# A helical minibinder against ribosomal protein bL17, mutation by mutation

The starting design is a 94-residue helical minibinder that lies against its target mainly through helix 1, with support from helices 2 and 4. The target is large ribosomal subunit protein bL17 from Candidatus Gottesmanbacteria.

Target sequence: MRHNVFGRKLSRDVKERKALFKNLISALVLEEKIRTTEAKARAIRSLAEKLVTRAKAGTVAARRQIASFLIHKETARKLVDVIAPRFISRPGGYTRIIKLGRRTGDNAEEVMMEWVDHGKVAEASKTQSVKDTKTKKEEKKK

Starting design: DEEELEELRFDILIALAMIADMAERRGMSPEQRREYERVWEEAIKLLDAGNLDELEEVVEELERKLRKFGLLDPEVQEMVNYVKELIREAKARQ

The two are predicted to dock like this:
Amino acid sequence: MRHNVFGRKLSRDVKERKALFKNLISALVLEEKIRTTEAKARAIRSLAEKLVTRAKAGTVAARRQIASFLIHKETARKLVDVIAPRFISRPGGYTRIIKLGRRTGDNAEEVMMEWVDHGKVAEASKTQSVKDTKTKKEEKKK
Amino acid sequence: DEEELEELRFDILIALAMIADMAERRGMSPEQRREYERVWEEAIKLLDAGNLDELEEVVEELERKLRKFGLLDPEVQEMVNYVKELIREAKARQ
């Protein structure tokens, strides 16, 4: 057992566990849904919603902090440029958690966590088709 | 400094989530889960408010509940100690 120097005895293991959680939220951004335990999902929801709220601010500082937190620049770009815009009009509650039941052999409740709105990028493509017909949208009155 | 405090806030949030995951995997009764969740939600509110002295007290309460439930094994204890260290580091930067 390594002796404690100002409480840094387990910082390497803690860093590895922190990275696993960061990778889990990165997977939520990239895959837009994840399967995990209920406890991880509740924590990821809090993290994801704080990140979305930060991304909605649109500042350079916010983009930098998100890029630092998410490690991979492409993940950060997707959160800021694709996911957060879906929620501009929504004050919170960007994710949902769906219980999947217990896995055999595990004591943990498994859940699916996903964004409440699916990709507007896909809807934008369909909206392009609808805009070709035009009569339906007529600029949305606004 | 504000950026460092925000990183510490995220680290504290992640560590609290890891403790919750560890406790969940070890098993809690519905009543134990309700007790745990109340303390956990209070910790999140205090963290968001920047009330680090009160947060430290609530984390100690969380530790006591984990011990009462029989869930405070060495691995969980180490994570609780890590959260306390993060809180002390954040207080030093205030």

Along helix 1, the binder's Phe10, Leu13, Ile14, Ala17 and Met18 cover a hydrophobic patch that includes the target's Phe21, Leu47, Leu51 and Phe69. Around it, the binder's Glu3, Glu6, Asp11 and Asp48 form salt bridges with the target's Arg64, Arg54, Lys18 and Lys50, respectively.

All structures and effects here are computed, since each comes from modelling the complex rather than measuring it. Every variant is compared with the parent, meaning the best design up to that point.

## Tyrosine in place of Glu6 and Phe10

Putting tyrosine at both positions leaves predicted binding about the same. Binder position 6 trades its salt bridge with the target's Arg54 for contact with Gln65. At position 10, the new ring keeps the target's Phe69 but loses Lys50 and Leu51. The mutations could be individually neutral or could offset each other, and neither is kept.

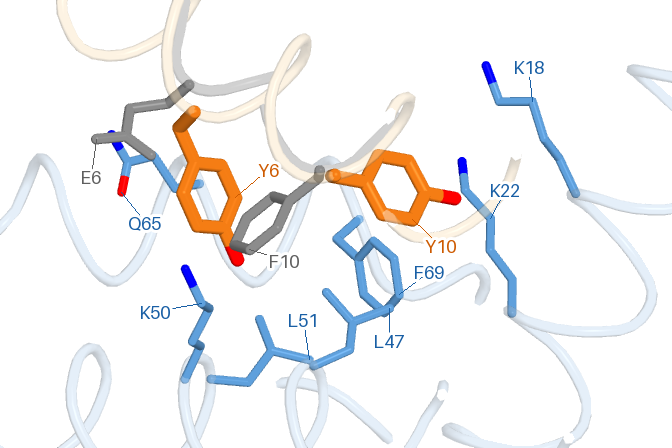
Tyrosine in place of Glu6 and Phe10 near the target's Gln65 and Phe69, with old side chains gray, new ones orange and target residues blue. Only one of the repeated predictions is pictured each time, with dashes for its possible hydrogen bonds; the text counts only contacts that most of the models share.

## Glutamine in place of Met18, serine in place of Asp48

The variant with Gln18 and Ser48 is a poorer predicted binder. In the parent, Met18 rests against the target's Arg17 and Phe21, while Asp48 pairs with its Lys50. The variant has no reliably modelled position on the target, so its contacts cannot be read. Losing a hydrophobic side chain or a negative charge could each be responsible. The parent stays.

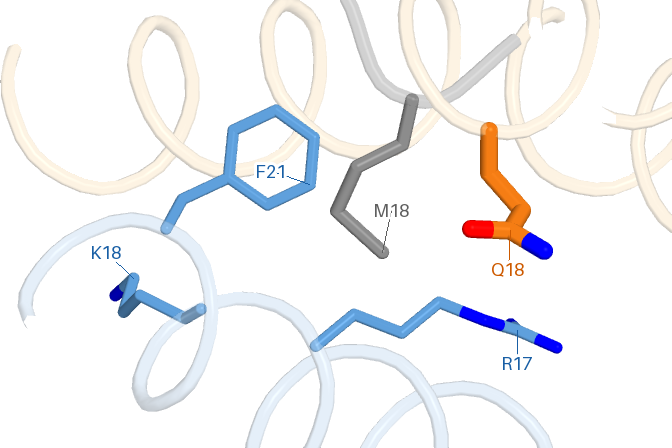
Glutamine in place of Met18, beside the target's Arg17, Lys18 and Phe21.

## Phenylalanine in place of Glu6, leucine in place of Ile14

Together, Phe6 and Leu14 are expected to help. The binder's new ring lies against the target's Gln65, giving up the Arg54 salt bridge. Leu14 retains the target's Lys18 and Leu47, loses Phe69, and gains Phe21 and Lys22. Leucine branches farther from the backbone than isoleucine, which may suit this surface. On helix 4, Glu78 also gains hydrogen bonds to the target's Ser11. Credit cannot be divided, and both mutations enter the parent.

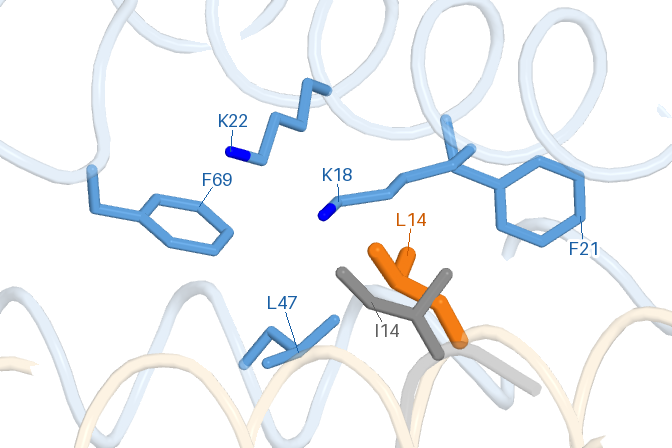
Leucine in place of Ile14, among the target's Lys18, Phe21, Lys22, Leu47 and Phe69.

## Lysine in place of Glu7

Lysine at position 7 gives a better predicted binder. Both the old and new side chains only graze the target's Ser68, so the contacts don't explain the gain. Nor would overall charge suggest it, on a target so rich in lysine and arginine. Lys7 is carried forward.

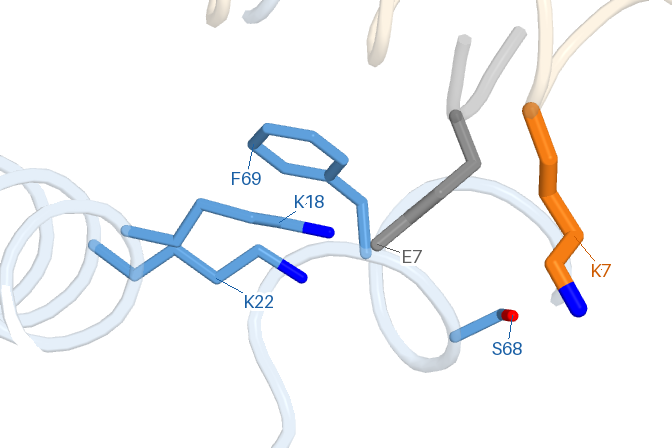
Lysine in place of Glu7, with the target's Lys18, Lys22, Ser68 and Phe69.

## Asparagine in place of Asp48

Changing this helix 2 aspartate to asparagine is expected to hurt. Asp48 forms a salt bridge with the target's Lys50, whereas Asn48 offers a neutral hydrogen bond. The two side chains are nearly the same size, so charge is the likely difference, although the binder's Glu3 also loses its bridge to the target's Arg64. Asp48 stays.

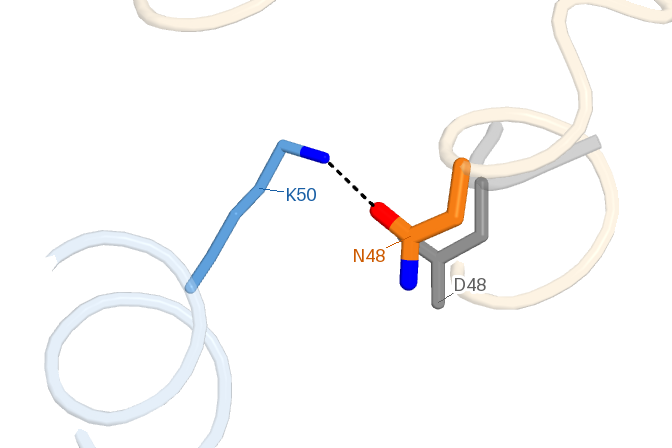
Asparagine in place of Asp48, next to the target's Lys50.

## Serine in place of Glu2, leucine in place of Ala17

Ser2 with Leu17 makes a poorer predicted binder. Binder position 2 just brushes the target's Gln65 either way. Leu17 keeps alanine's contacts with the target's Phe21 and Ala43 and extends to Leu47, but the binder's Leu14 loses Leu47 and Glu3 loses its salt bridge. Crowding by the larger side chain is plausible, though not tested alone. Both mutations are dropped.

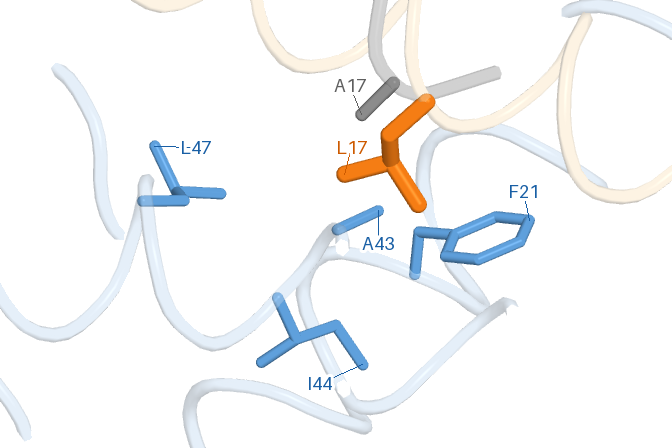
Leucine in place of Ala17, facing the target's Phe21, Ala43, Ile44 and Leu47.

## Isoleucine in place of Leu13

With isoleucine at position 13, predicted binding hardly moves. Both isomers touch the target's Leu47 and Lys50, suggesting that the branch point matters little here. The salt bridge from the binder's Glu3 to the target's Arg64 disappears again, this time without evident cost. The parent keeps Leu13.

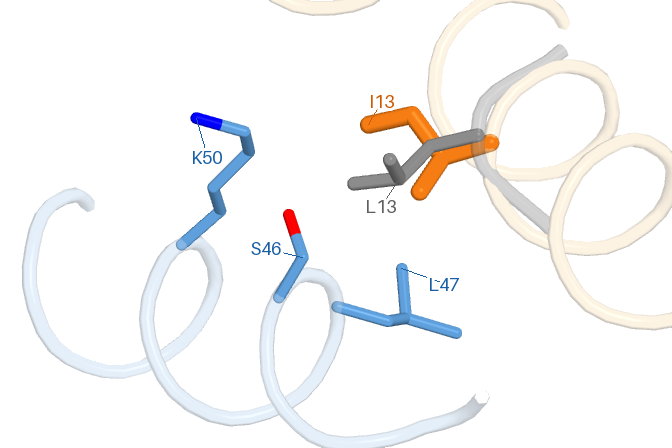
Isoleucine in place of Leu13, by the target's Ser46, Leu47 and Lys50.

## Tyrosine in place of Lys7, leucine in place of Phe10

Introducing Tyr7 and Leu10 is expected to hurt. Tyr7 finds the target's Gln65, but at binder position 10 a ring spanning the target's Leu47, Lys50, Leu51 and Phe69 becomes a leucine touching only Phe69. Thinner coverage of the patch may be the cause, but the variant also gives up the previously favorable Lys7. The parent is unchanged.

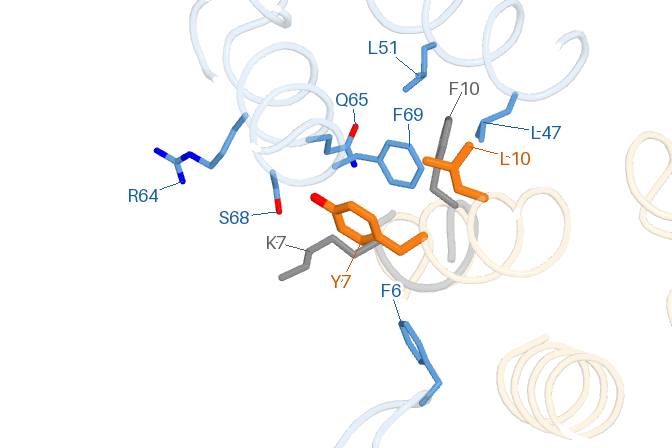
Leucine in place of Phe10 and tyrosine in place of Lys7, near the target's Leu47, Leu51, Gln65 and Phe69.

## Methionine in place of Phe10, glutamate in place of Leu13

The combination of Met10 and Glu13 is a better predicted binder. Methionine keeps the target's Leu47, Leu51 and Phe69, releasing only Lys50. Glu13 still lies along the target's Leu47 and Lys50, and adds a salt bridge to that lysine and a hydrogen bond to Ser46. Glutamate seems suited to the edge of the patch, where its carbons can make nonpolar contact while its tip finds polar partners. Both mutations are adopted.

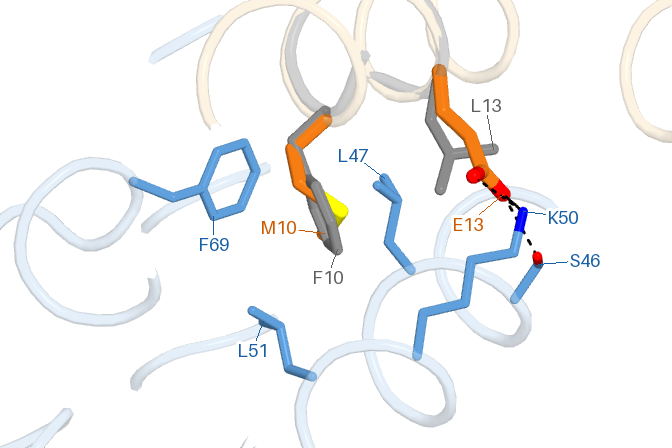
Methionine in place of Phe10 and glutamate in place of Leu13, against the target's Ser46, Leu47, Lys50, Leu51 and Phe69.

## Glutamate in place of Lys7, aspartate in place of Glu78

This variant, carrying Glu7 and Asp78, is a poorer predicted binder. Glu78 touches the target's Leu10, Ser11 and Val14, hydrogen bonding to both the side chain and backbone of Ser11. Aspartate, one carbon shorter, keeps only a faint contact with Leu10. Meanwhile Glu7 undoes an earlier gain and loosens contact with the target's Ser68. Either could account for the decline, and neither is retained.

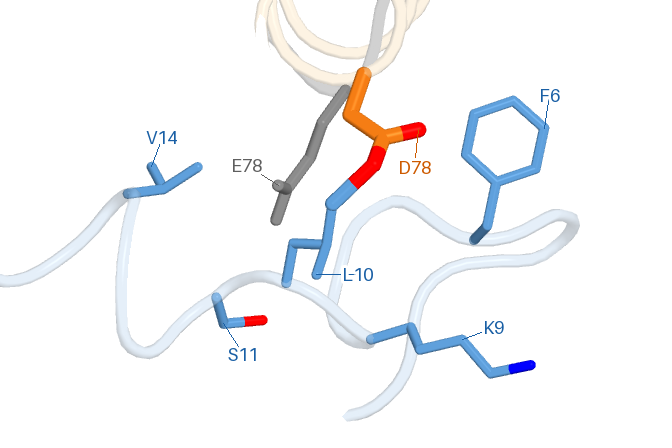
Aspartate in place of Glu78, near the target's Leu10, Ser11 and Val14.

## Leucine in place of Glu13

Returning position 13 to leucine is expected to hurt substantially. Leucine touches the target's Ser46, Leu47 and Lys50 but can make neither the hydrogen bond nor the salt bridge. Because the binder's Met10 remains, this variant isolates the value of Glu13 in the present parent, and points to its carboxylate as the reason. Glu13 stays.

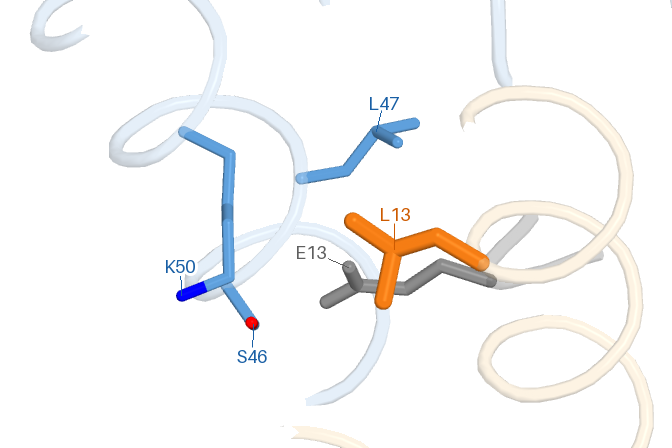
Leucine in place of Glu13, alongside the target's Ser46, Leu47 and Lys50.

## Valine in place of Phe6

Valine at binder position 6 yields a poorer predicted binder. In this parent the phenylalanine touches the target's Arg54 as well as Gln65, while valine reaches only Gln65. The binder's Met10 also loses the target's Leu51. The larger ring may help seat this end of helix 1, and it is retained.

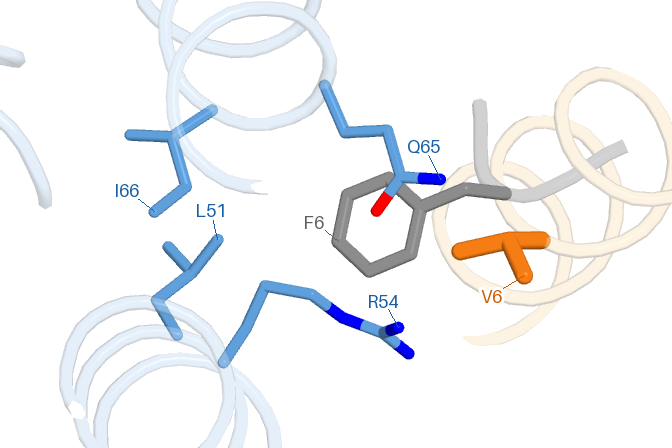
Valine in place of the binder's Phe6, near the target's Leu51, Arg54, Gln65 and Ile66.

## Methionine in place of Glu2

Methionine at position 2 makes no appreciable difference to predicted binding. Like glutamate, it only skims the target's Gln65, so the position probably lies too far out for this swap to matter. Glu2 remains.

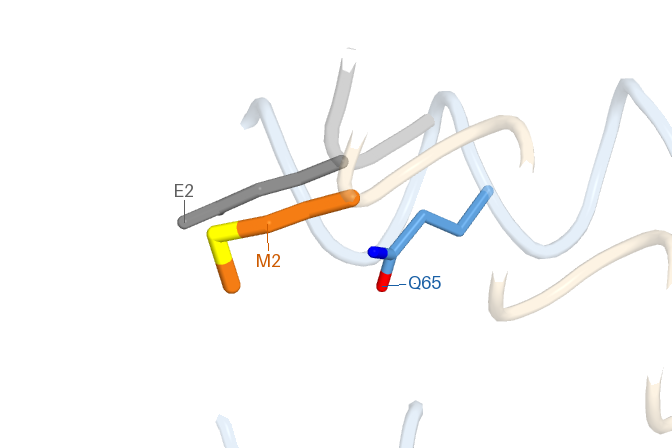
Methionine in place of Glu2, with the target's Gln65.

## Serine in place of Met10, lysine in place of Glu13

Pairing Ser10 with Lys13 produces a much poorer predicted binder. Serine keeps the target's Phe69 but loses Leu47 and Leu51. Lys13 still hydrogen bonds to the target's Ser46, yet loses Lys50, whose positive charge it now shares. Lost hydrophobic coverage and the missing salt bridge may both contribute. The parent stands.

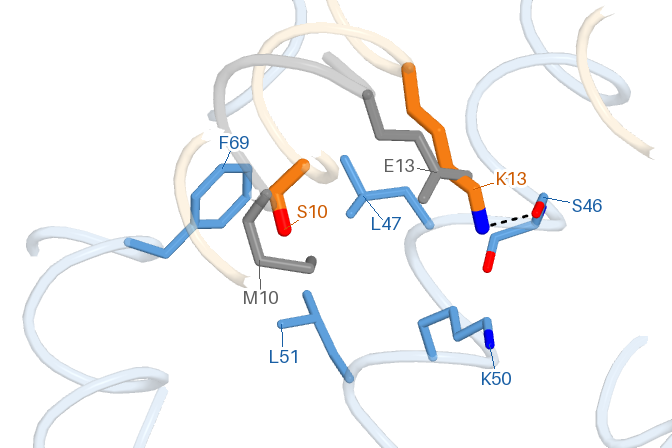
Serine in place of Met10 and lysine in place of Glu13, opposite the target's Ser46, Leu47, Lys50, Leu51 and Phe69.

## Phenylalanine in place of Glu13, tyrosine in place of Leu14

Phe13 and Tyr14 together are expected to hurt badly. Phe13 touches the target's Ser46 and Leu47, without the hydrogen bond or any contact with Lys50. Tyr14 preserves most of leucine's partners but loses the target's Phe69. Since removing Glu13 alone is already very costly, this says little about tyrosine itself. Both mutations are discarded.

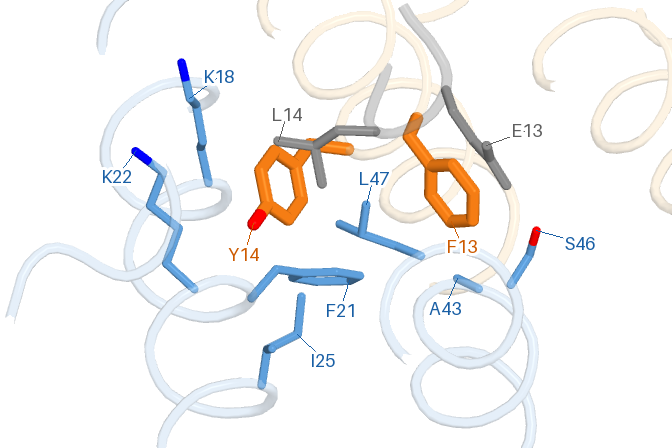
Phenylalanine in place of Glu13 and tyrosine in place of Leu14, near the target's Lys18, Phe21, Lys22, Ser46 and Leu47.

## Aspartate in place of Glu3, glutamate in place of Asp11

Swapping these two acids, to Asp3 and Glu11, gives a better predicted binder. Glu3 merely rests against the target's Arg64 and Ser68, whereas Asp3 forms a salt bridge with Arg64 and a hydrogen bond with Gln65. Asp11 bridges only to the target's Lys22, while the longer Glu11 also reaches Lys18 and touches the target's Phe6 and Phe69. The binder's Lys7 and Tyr82 gain contact with that same Phe6.

Charge is unchanged, so side-chain reach is the likely explanation, though neither mutation is tested alone. Both are kept.

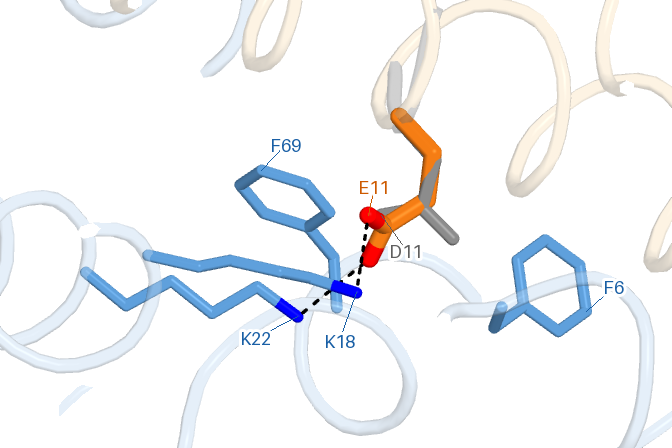
Glutamate in place of Asp11, among the target's Phe6, Lys18, Lys22 and Phe69.

## The resulting design

That last variant is the best overall, a far better predicted binder than the start, with a confidently modelled interface. It differs from the start by Asp3, Phe6, Lys7, Met10, Glu11, Glu13 and Leu14.

Final design: DEDELFKLRMEIELALAMIADMAERRGMSPEQRREYERVWEEAIKLLDAGNLDELEEVVEELERKLRKFGLLDPEVQEMVNYVKELIREAKARQ

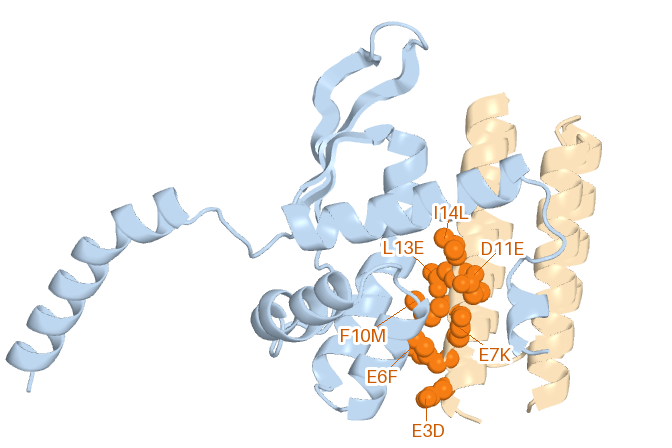
The final complex, with the target pale blue, the binder pale orange and side chains that differ from the start as orange spheres.

## What this target wants from a binder

The predictions favor a helix with a hydrophobic center and acidic edges. In the center, the binder's Met10 and Leu14 cover the target's Phe21, Leu47, Leu51 and Phe69, with Ala17 and Met18 continuing the stripe. Phenylalanine at binder position 6 is preferred to valine against the target's Arg54 and Gln65.

The clearest preference is for glutamate at binder position 13, meeting the target's Ser46 and Lys50, with Asp48 engaging the same lysine. Asp3 and Glu11 are favored as a pair, the first facing the target's Arg64 and the second its Lys18 and Lys22. Lysine is preferred to glutamate at position 7, for unclear reasons. On helix 4, Glu78 and Tyr82 hold the target's N-terminal loop in the model.

The predictions argue most directly against removing the negative charge at position 13 or 48 and against shrinking position 6. They also caution against serine or leucine at 10, leucine at 17, glutamine at 18 and aspartate at 78, though each of those appears only alongside another mutation.